User: The target is mitochondrial glutaredoxin-related protein 5 from Tylenchina.

Target sequence: MLKSKLFSSSFIASITHKKSNFNFFHCSGRLLLEDVLKERIENFVKSAPVTVFMKGTQTEPMCGFSRNVKLILDLHRIPFKDFNVLEDEKIREGIKEFSDWPTIPQVYVNGKFVGGADIFMQMHKDGEIHKFFDAEGIPSRFSDKFEKTEG

Starting minibinder: MSIENMTKEQLIEEYKLLVRDYDEVEYSLEHDAGDDPEWREFLNELREQISERMIEVIEQLAQ

Co-folded model of the target and the binder:
Amino acid sequence: MLKSKLFSSSFIASITHKKSNFNFFHCSGRLLLEDVLKERIENFVKSAPVTVFMKGTQTEPMCGFSRNVKLILDLHRIPFKDFNVLEDEKIREGIKEFSDWPTIPQVYVNGKFVGGADIFMQMHKDGEIHKFFDAEGIPSRFSDKFEKTEG
Amino acid sequence: MSIENMTKEQLIEEYKLLVRDYDEVEYSLEHDAGDDPEWREFLNELREQISERMIEVIEQLAQ
């Protein structure tokens, strides 16, 4: 009884959850690295209204999917801040866990993950890009085309 | 920004950006899309939209 009480307080934190015991060991090491890495990612996605993790840069995309996202945003004249994941392997892998999305590029709007190349290409095809960015409070080239402001 | 509200300097800069955008679409048609019909259709639509904007910019500059 005495052993199980002392055992249960600290031991419950580690044993009632085999995944939690594994997660506690991994989580303390992983939470320290993940917390630092997560904080770096969060700071970047908050640094501008639109941020894009991509292969290459917006001036020199190095992947066709990254170029497609840049092309869509540029056509709509939506400014964005890029992060070249080819320069930081920890960020490249960490962003996939952060978003729960397995591929690059990744677009963030107002600090929230929106999607990658497929989603943006589909939204563009459907004419939804300007509506999405209007709802986020981000002006785009086509924002005025759908508002009745002409006298 | 509405094209009618752009200054001459803004129109010249927009044209330079449209040339760059056009070249990027051409590059992607040649190097990225391969024979994927949906990707090629997407790029062709982009190219057409860019070309239409280029014409609008040139017409405004001529006024």

All structures and changes in binding here are predicted, not measured.

In round 1, does the binder mutation E56→K gain or lose predicted affinity against the starting design, our first template?

Expert: It loses predicted affinity. Neither side chain at this helix 2 position keeps a steady contact with the target. Other contacts shift, with binder F42 leaving target N68, for example, but they don't clearly explain the loss. The template keeps E56.

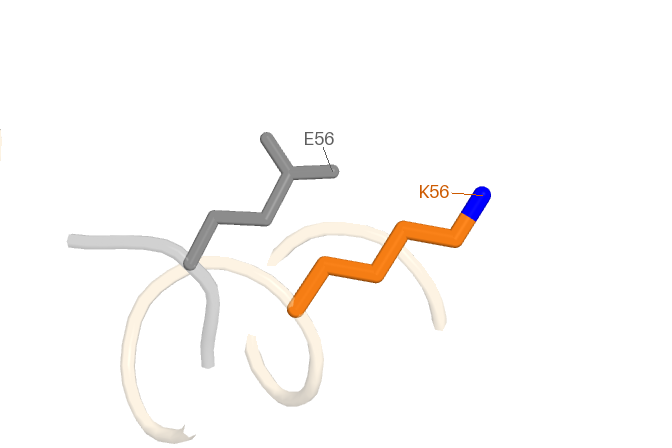
Binder E56→K, with the old side chain gray, the new one orange, and no target residue (blue in other close-ups) near enough to draw. Only one of the repeated predictions is pictured each time, with dashes for its possible hydrogen bonds; some don't hold up in repeat predictions, and the text doesn't count them.

User: Round 2's claim is that E14→Y makes a better predicted binder than the template. Agree or disagree?

Expert: Disagree; it is predicted to bind far worse. E14, on helix 1, forms a salt bridge with target R77, and the variant cannot be placed on the target reliably. Tyrosine lacks the negative charge, so losing that pairing is a likely cause. E14 stays.

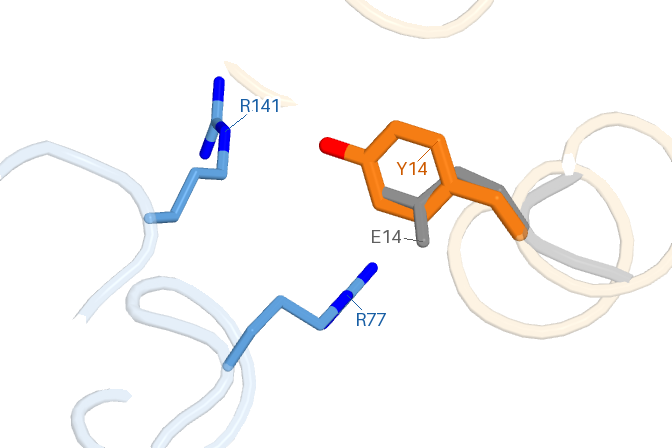
E14→Y near target R77 and R141, with the variant overlaid on the earlier design's pose.

User: Would D21→Y disrupt binding in round 3?

Expert: Yes, predicted binding is severely disrupted. D21, on helix 1, also pairs with target R77, although it lies near the like-charged target D74. The variant's pose is uncertain, but the salt bridge seems to outweigh that repulsion, and a bulky ring may also fit poorly. D21 is retained.

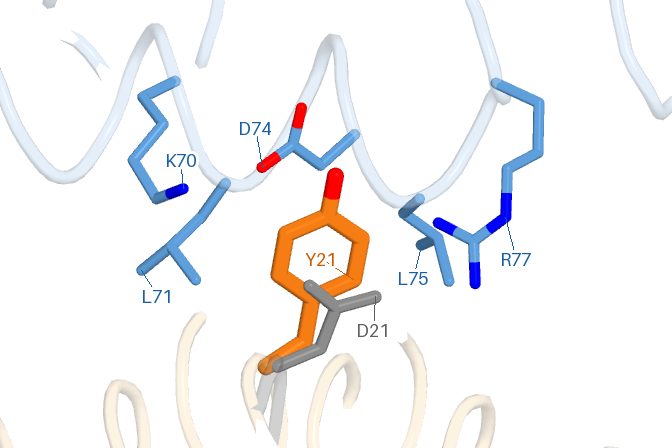
D21→Y among target K70, L71, D74, L75 and R77, with the variant superimposed on the earlier pose.

User: For round 4, explain whether F42→M gains or loses affinity.

Expert: It loses affinity in the prediction. From helix 2, F42 rests against target N68, I72, M121 and H124. No dependable pose emerges with methionine, which is hydrophobic too but may not fill this patch as a broad, rigid ring does. The template keeps F42.

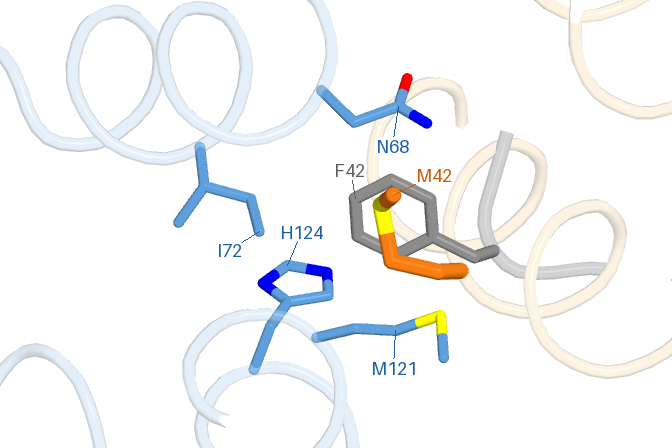
F42→M beside target N68, I72, M121 and H124.

User: In round 5, the claim is that L46→Q improves predicted binding. Do you agree?

Expert: No, it is expected to bind much worse. L46, on helix 2, lies against target L71 and H124, while the variant has no trustworthy placement. A polar amide is probably a poor match for this largely nonpolar contact. L46 stays for now.

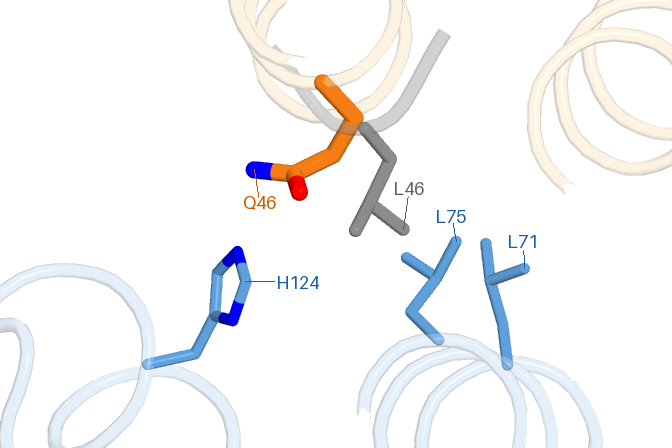
L46→Q with target L71, L75 and H124.

User: Round 6 tries Y27→R. Would that disrupt binding?

Expert: Yes, the predicted loss is large. Y27, on helix 1, leans against target R67, a residue whose side chain suits an aromatic partner. The variant's position is unresolved, but replacing the ring with another positive charge plausibly turns a favorable contact into repulsion. Y27 is kept.

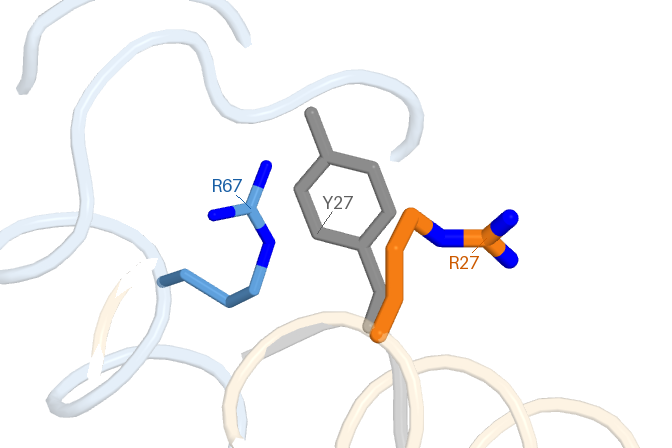
Y27→R next to target R67, with the variant placed on the earlier design's pose.

User: Does W39→M, in round 7, gain or lose affinity compared with the template?

Expert: It gains a great deal of predicted affinity. W39, on helix 2, touches target G64, F65, N68 and M121 and hydrogen-bonds to N68; methionine keeps only the F65 contact. Meanwhile, binder E24 settles against target R67 and adds a salt bridge to target K70, and binder R53 loses contact with target R141. The smaller, flexible side chain may let the helices seat better. This variant becomes the template.

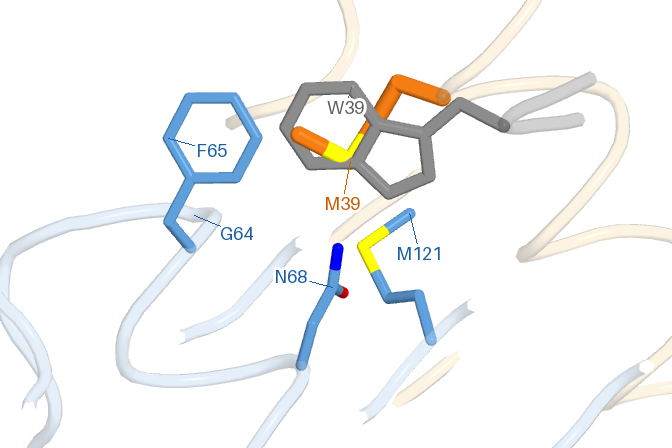
W39→M near target G64, F65, N68 and M121.

User: Round 8's claim is that Q49→M beats this template in the predictions. Agree or disagree?

Expert: Disagree; its computed binding is weaker. Q49, on helix 2, hydrogen-bonds to target H124. Methionine still contacts that histidine but cannot make the same bond, which probably explains the cost in this template. Q49 stays.

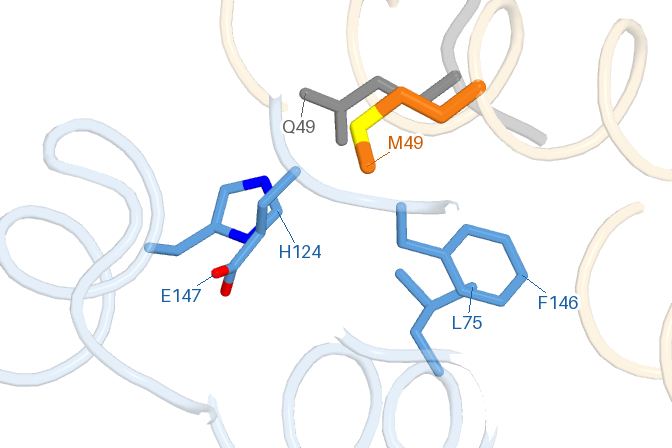
Q49→M with target L75, H124, F146 and E147.

User: Would R53→N disrupt binding in round 9?

Expert: No, it enhances predicted binding. R53, on helix 2, has no steady partner by now, and asparagine only grazes target L75 and F146. Binder L46 also shifts from target H124 to L75. Removing a positive charge near target R141 may help, though the contacts don't establish that. N53 joins M39 in the template.

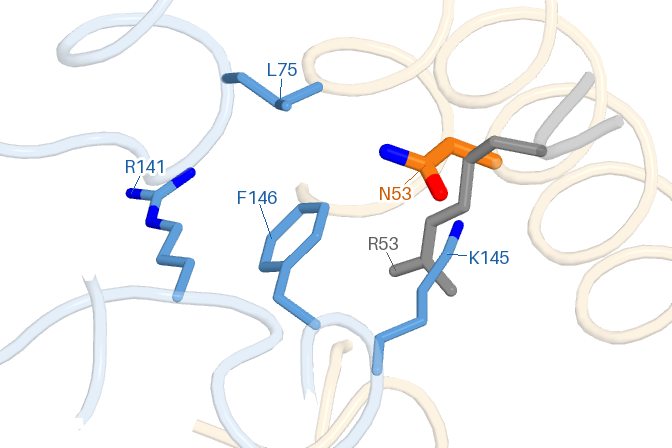
R53→N near target L75, R141, K145 and F146.

User: Round 10 applies Q49→M to the updated template. Does it gain or lose affinity?

Expert: Neither; predicted affinity is about conserved. Here Q49 only brushes target L75 and H124, whereas methionine sits against both, and binder L46 moves back from L75 to H124. Unlike in round 8, there is no hydrogen bond to give up, which may be why the same mutation now costs nothing evident. The template still keeps Q49.

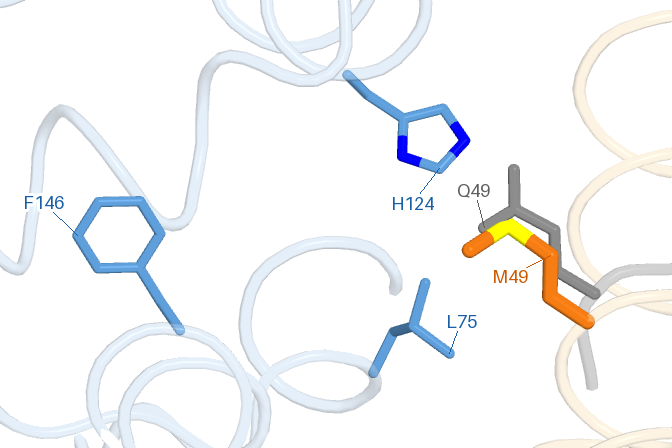
Q49→M beside target L75, H124 and F146.

User: For round 11, the claim is that L46→I gives a better predicted binder. Do you agree?

Expert: Yes, it is modelled to bind better. Leucine contacts target L71 and L75, while isoleucine lies against target H124 instead. Unlike the earlier glutamine, it keeps the position hydrophobic, and its branching nearer the backbone may fit the site better. I46 is carried forward.

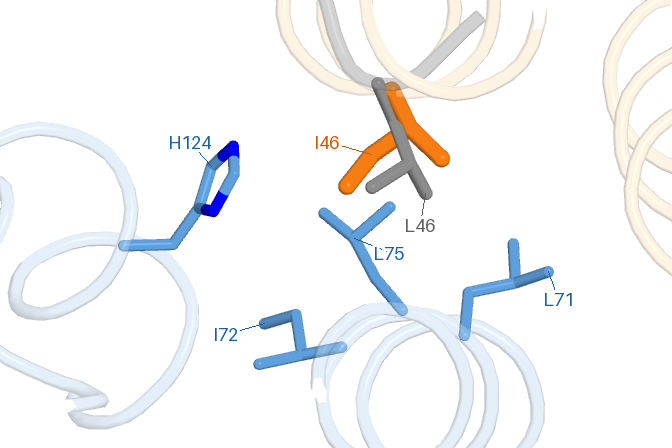
L46→I among target L71, I72, L75 and H124.

User: Would round 12's mutation, L17→H, disrupt binding?

Expert: Yes, predicted binding weakens. Both side chains at this helix 1 position rest against target R77, and binder E24 even ends up farther from the like-charged target D74, so the contacts don't account for the loss. Leucine may simply suit the arginine's nonpolar stem better than a polar ring does. L17 stays.

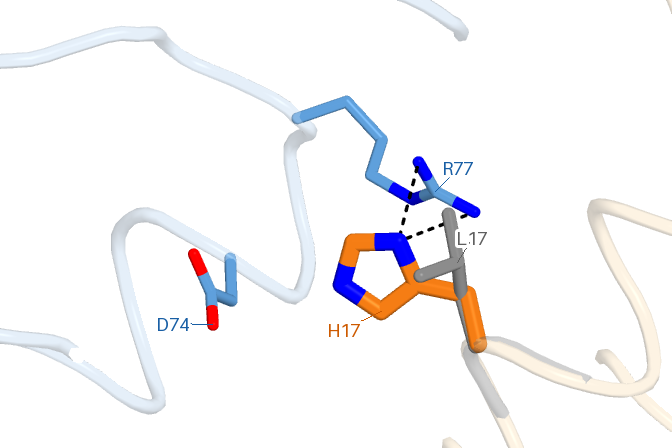
L17→H near target D74 and R77, with the old binder overlaid on the new pose.

User: In round 13, explain whether D32→S gains or loses affinity.

Expert: It is predicted to lose affinity. Binder D32 touches target G64 and forms a salt bridge with target R67. Serine loses the G64 contact and offers R67 only a neutral hydrogen bond, apparently a poorer substitute, even though binder N53 gains a contact with target F142. D32 is retained.

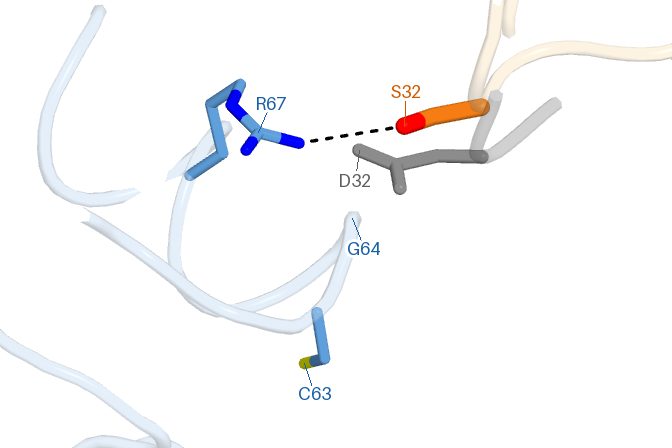
D32→S with target C63, G64 and R67.

User: Round 14's claim is that S2→D improves on the template's predicted binding. Agree or disagree?

Expert: Disagree; the prediction is about equal. S2, in the binder's N-terminal loop, just skims target R141 and D144. Aspartate puts a like charge near D144, but a flexible, peripheral position can probably accommodate it. The template keeps S2.

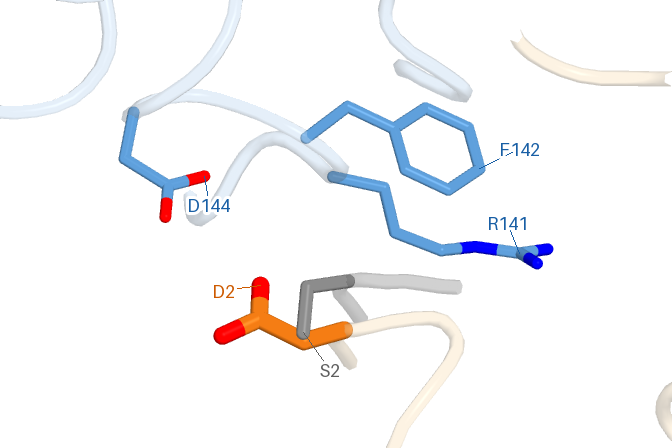
S2→D near target R141, F142 and D144.

User: Would E45→K disrupt binding in round 15?

Expert: Yes, computed binding suffers. Either residue at this helix 2 position makes only glancing contact with target H124, and binder Q49 actually regains its hydrogen bond to that histidine. The contacts leave the loss unexplained, though added positive charge may be unwelcome near a largely basic surface. E45 stays.

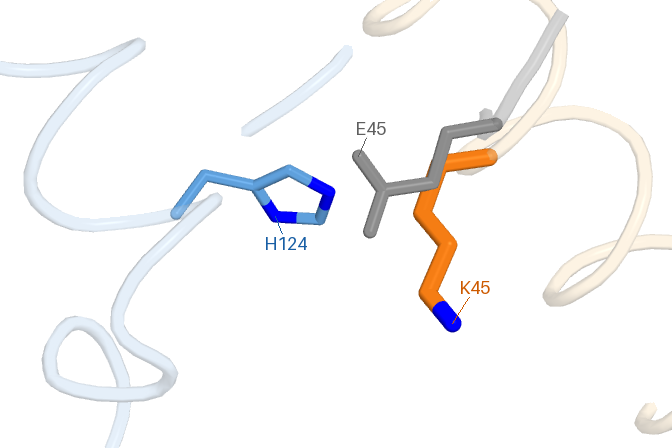
E45→K beside target H124.

User: In round 16, does L17→I gain or lose affinity?

Expert: It loses predicted affinity. Leucine lies snugly against target R77, whereas isoleucine hardly reaches it. Together with the histidine result, this suggests that the position needs leucine's shape as well as its nonpolar character. L17 is kept.

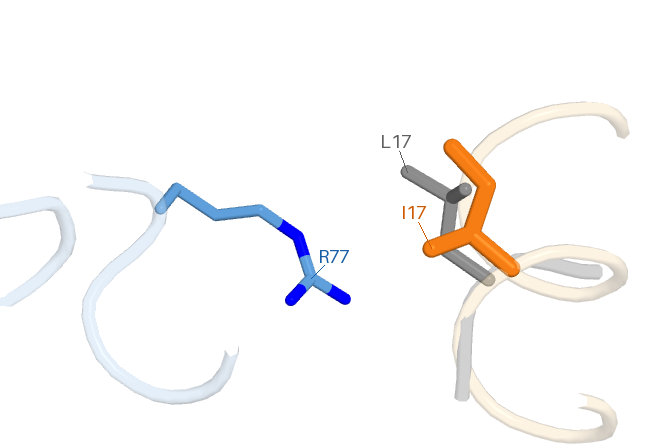
L17→I next to target R77.

User: Which design comes out best overall?

Expert: The one carrying W39→M/L46→I/R53→N. It is predicted to bind far better than the starting design, and its interface is modelled with confidence.

Final sequence: MSIENMTKEQLIEEYKLLVRDYDEVEYSLEHDAGDDPEMREFLNEIREQISENMIEVIEQLAQ

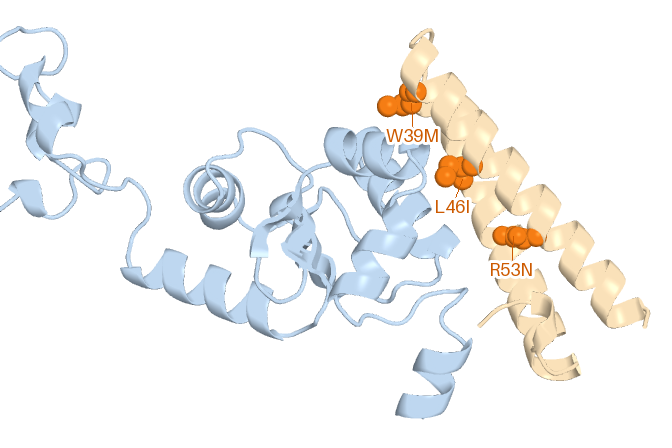
The final complex, with the target pale blue, the binder pale orange and the side chains that differ from the start shown as orange spheres.

User: What does this target want from a binder?

Expert: The predictions favor acidic side chains facing the target's basic residues. In the final model, binder E14 pairs with target R77 and R141, D21 with R77, E24 with R67 and K70, and D32 with R67. Binder R20 supplies the opposite charge for target D74, though neither R20 nor E24 is tested directly. The target's arginines also seem to want close-fitting neighbors: binder L17 against R77, and the ring of binder Y27 against R67.

Along binder helix 2, the predictions favor hydrophobic side chains of the right shape: methionine over tryptophan at 39 against target F65, phenylalanine at 42 against target N68, I72, M121 and H124, and isoleucine at 46 against target H124. Asparagine is preferred to arginine at binder position 53. Position 2 tolerates aspartate, and 49 accepts methionine where glutamine has no hydrogen bond to lose.

The predictions argue against removing the acids at binder positions 14, 21 and 32, putting a polar amide at 46, or introducing positive charge at 27, 45 or 56.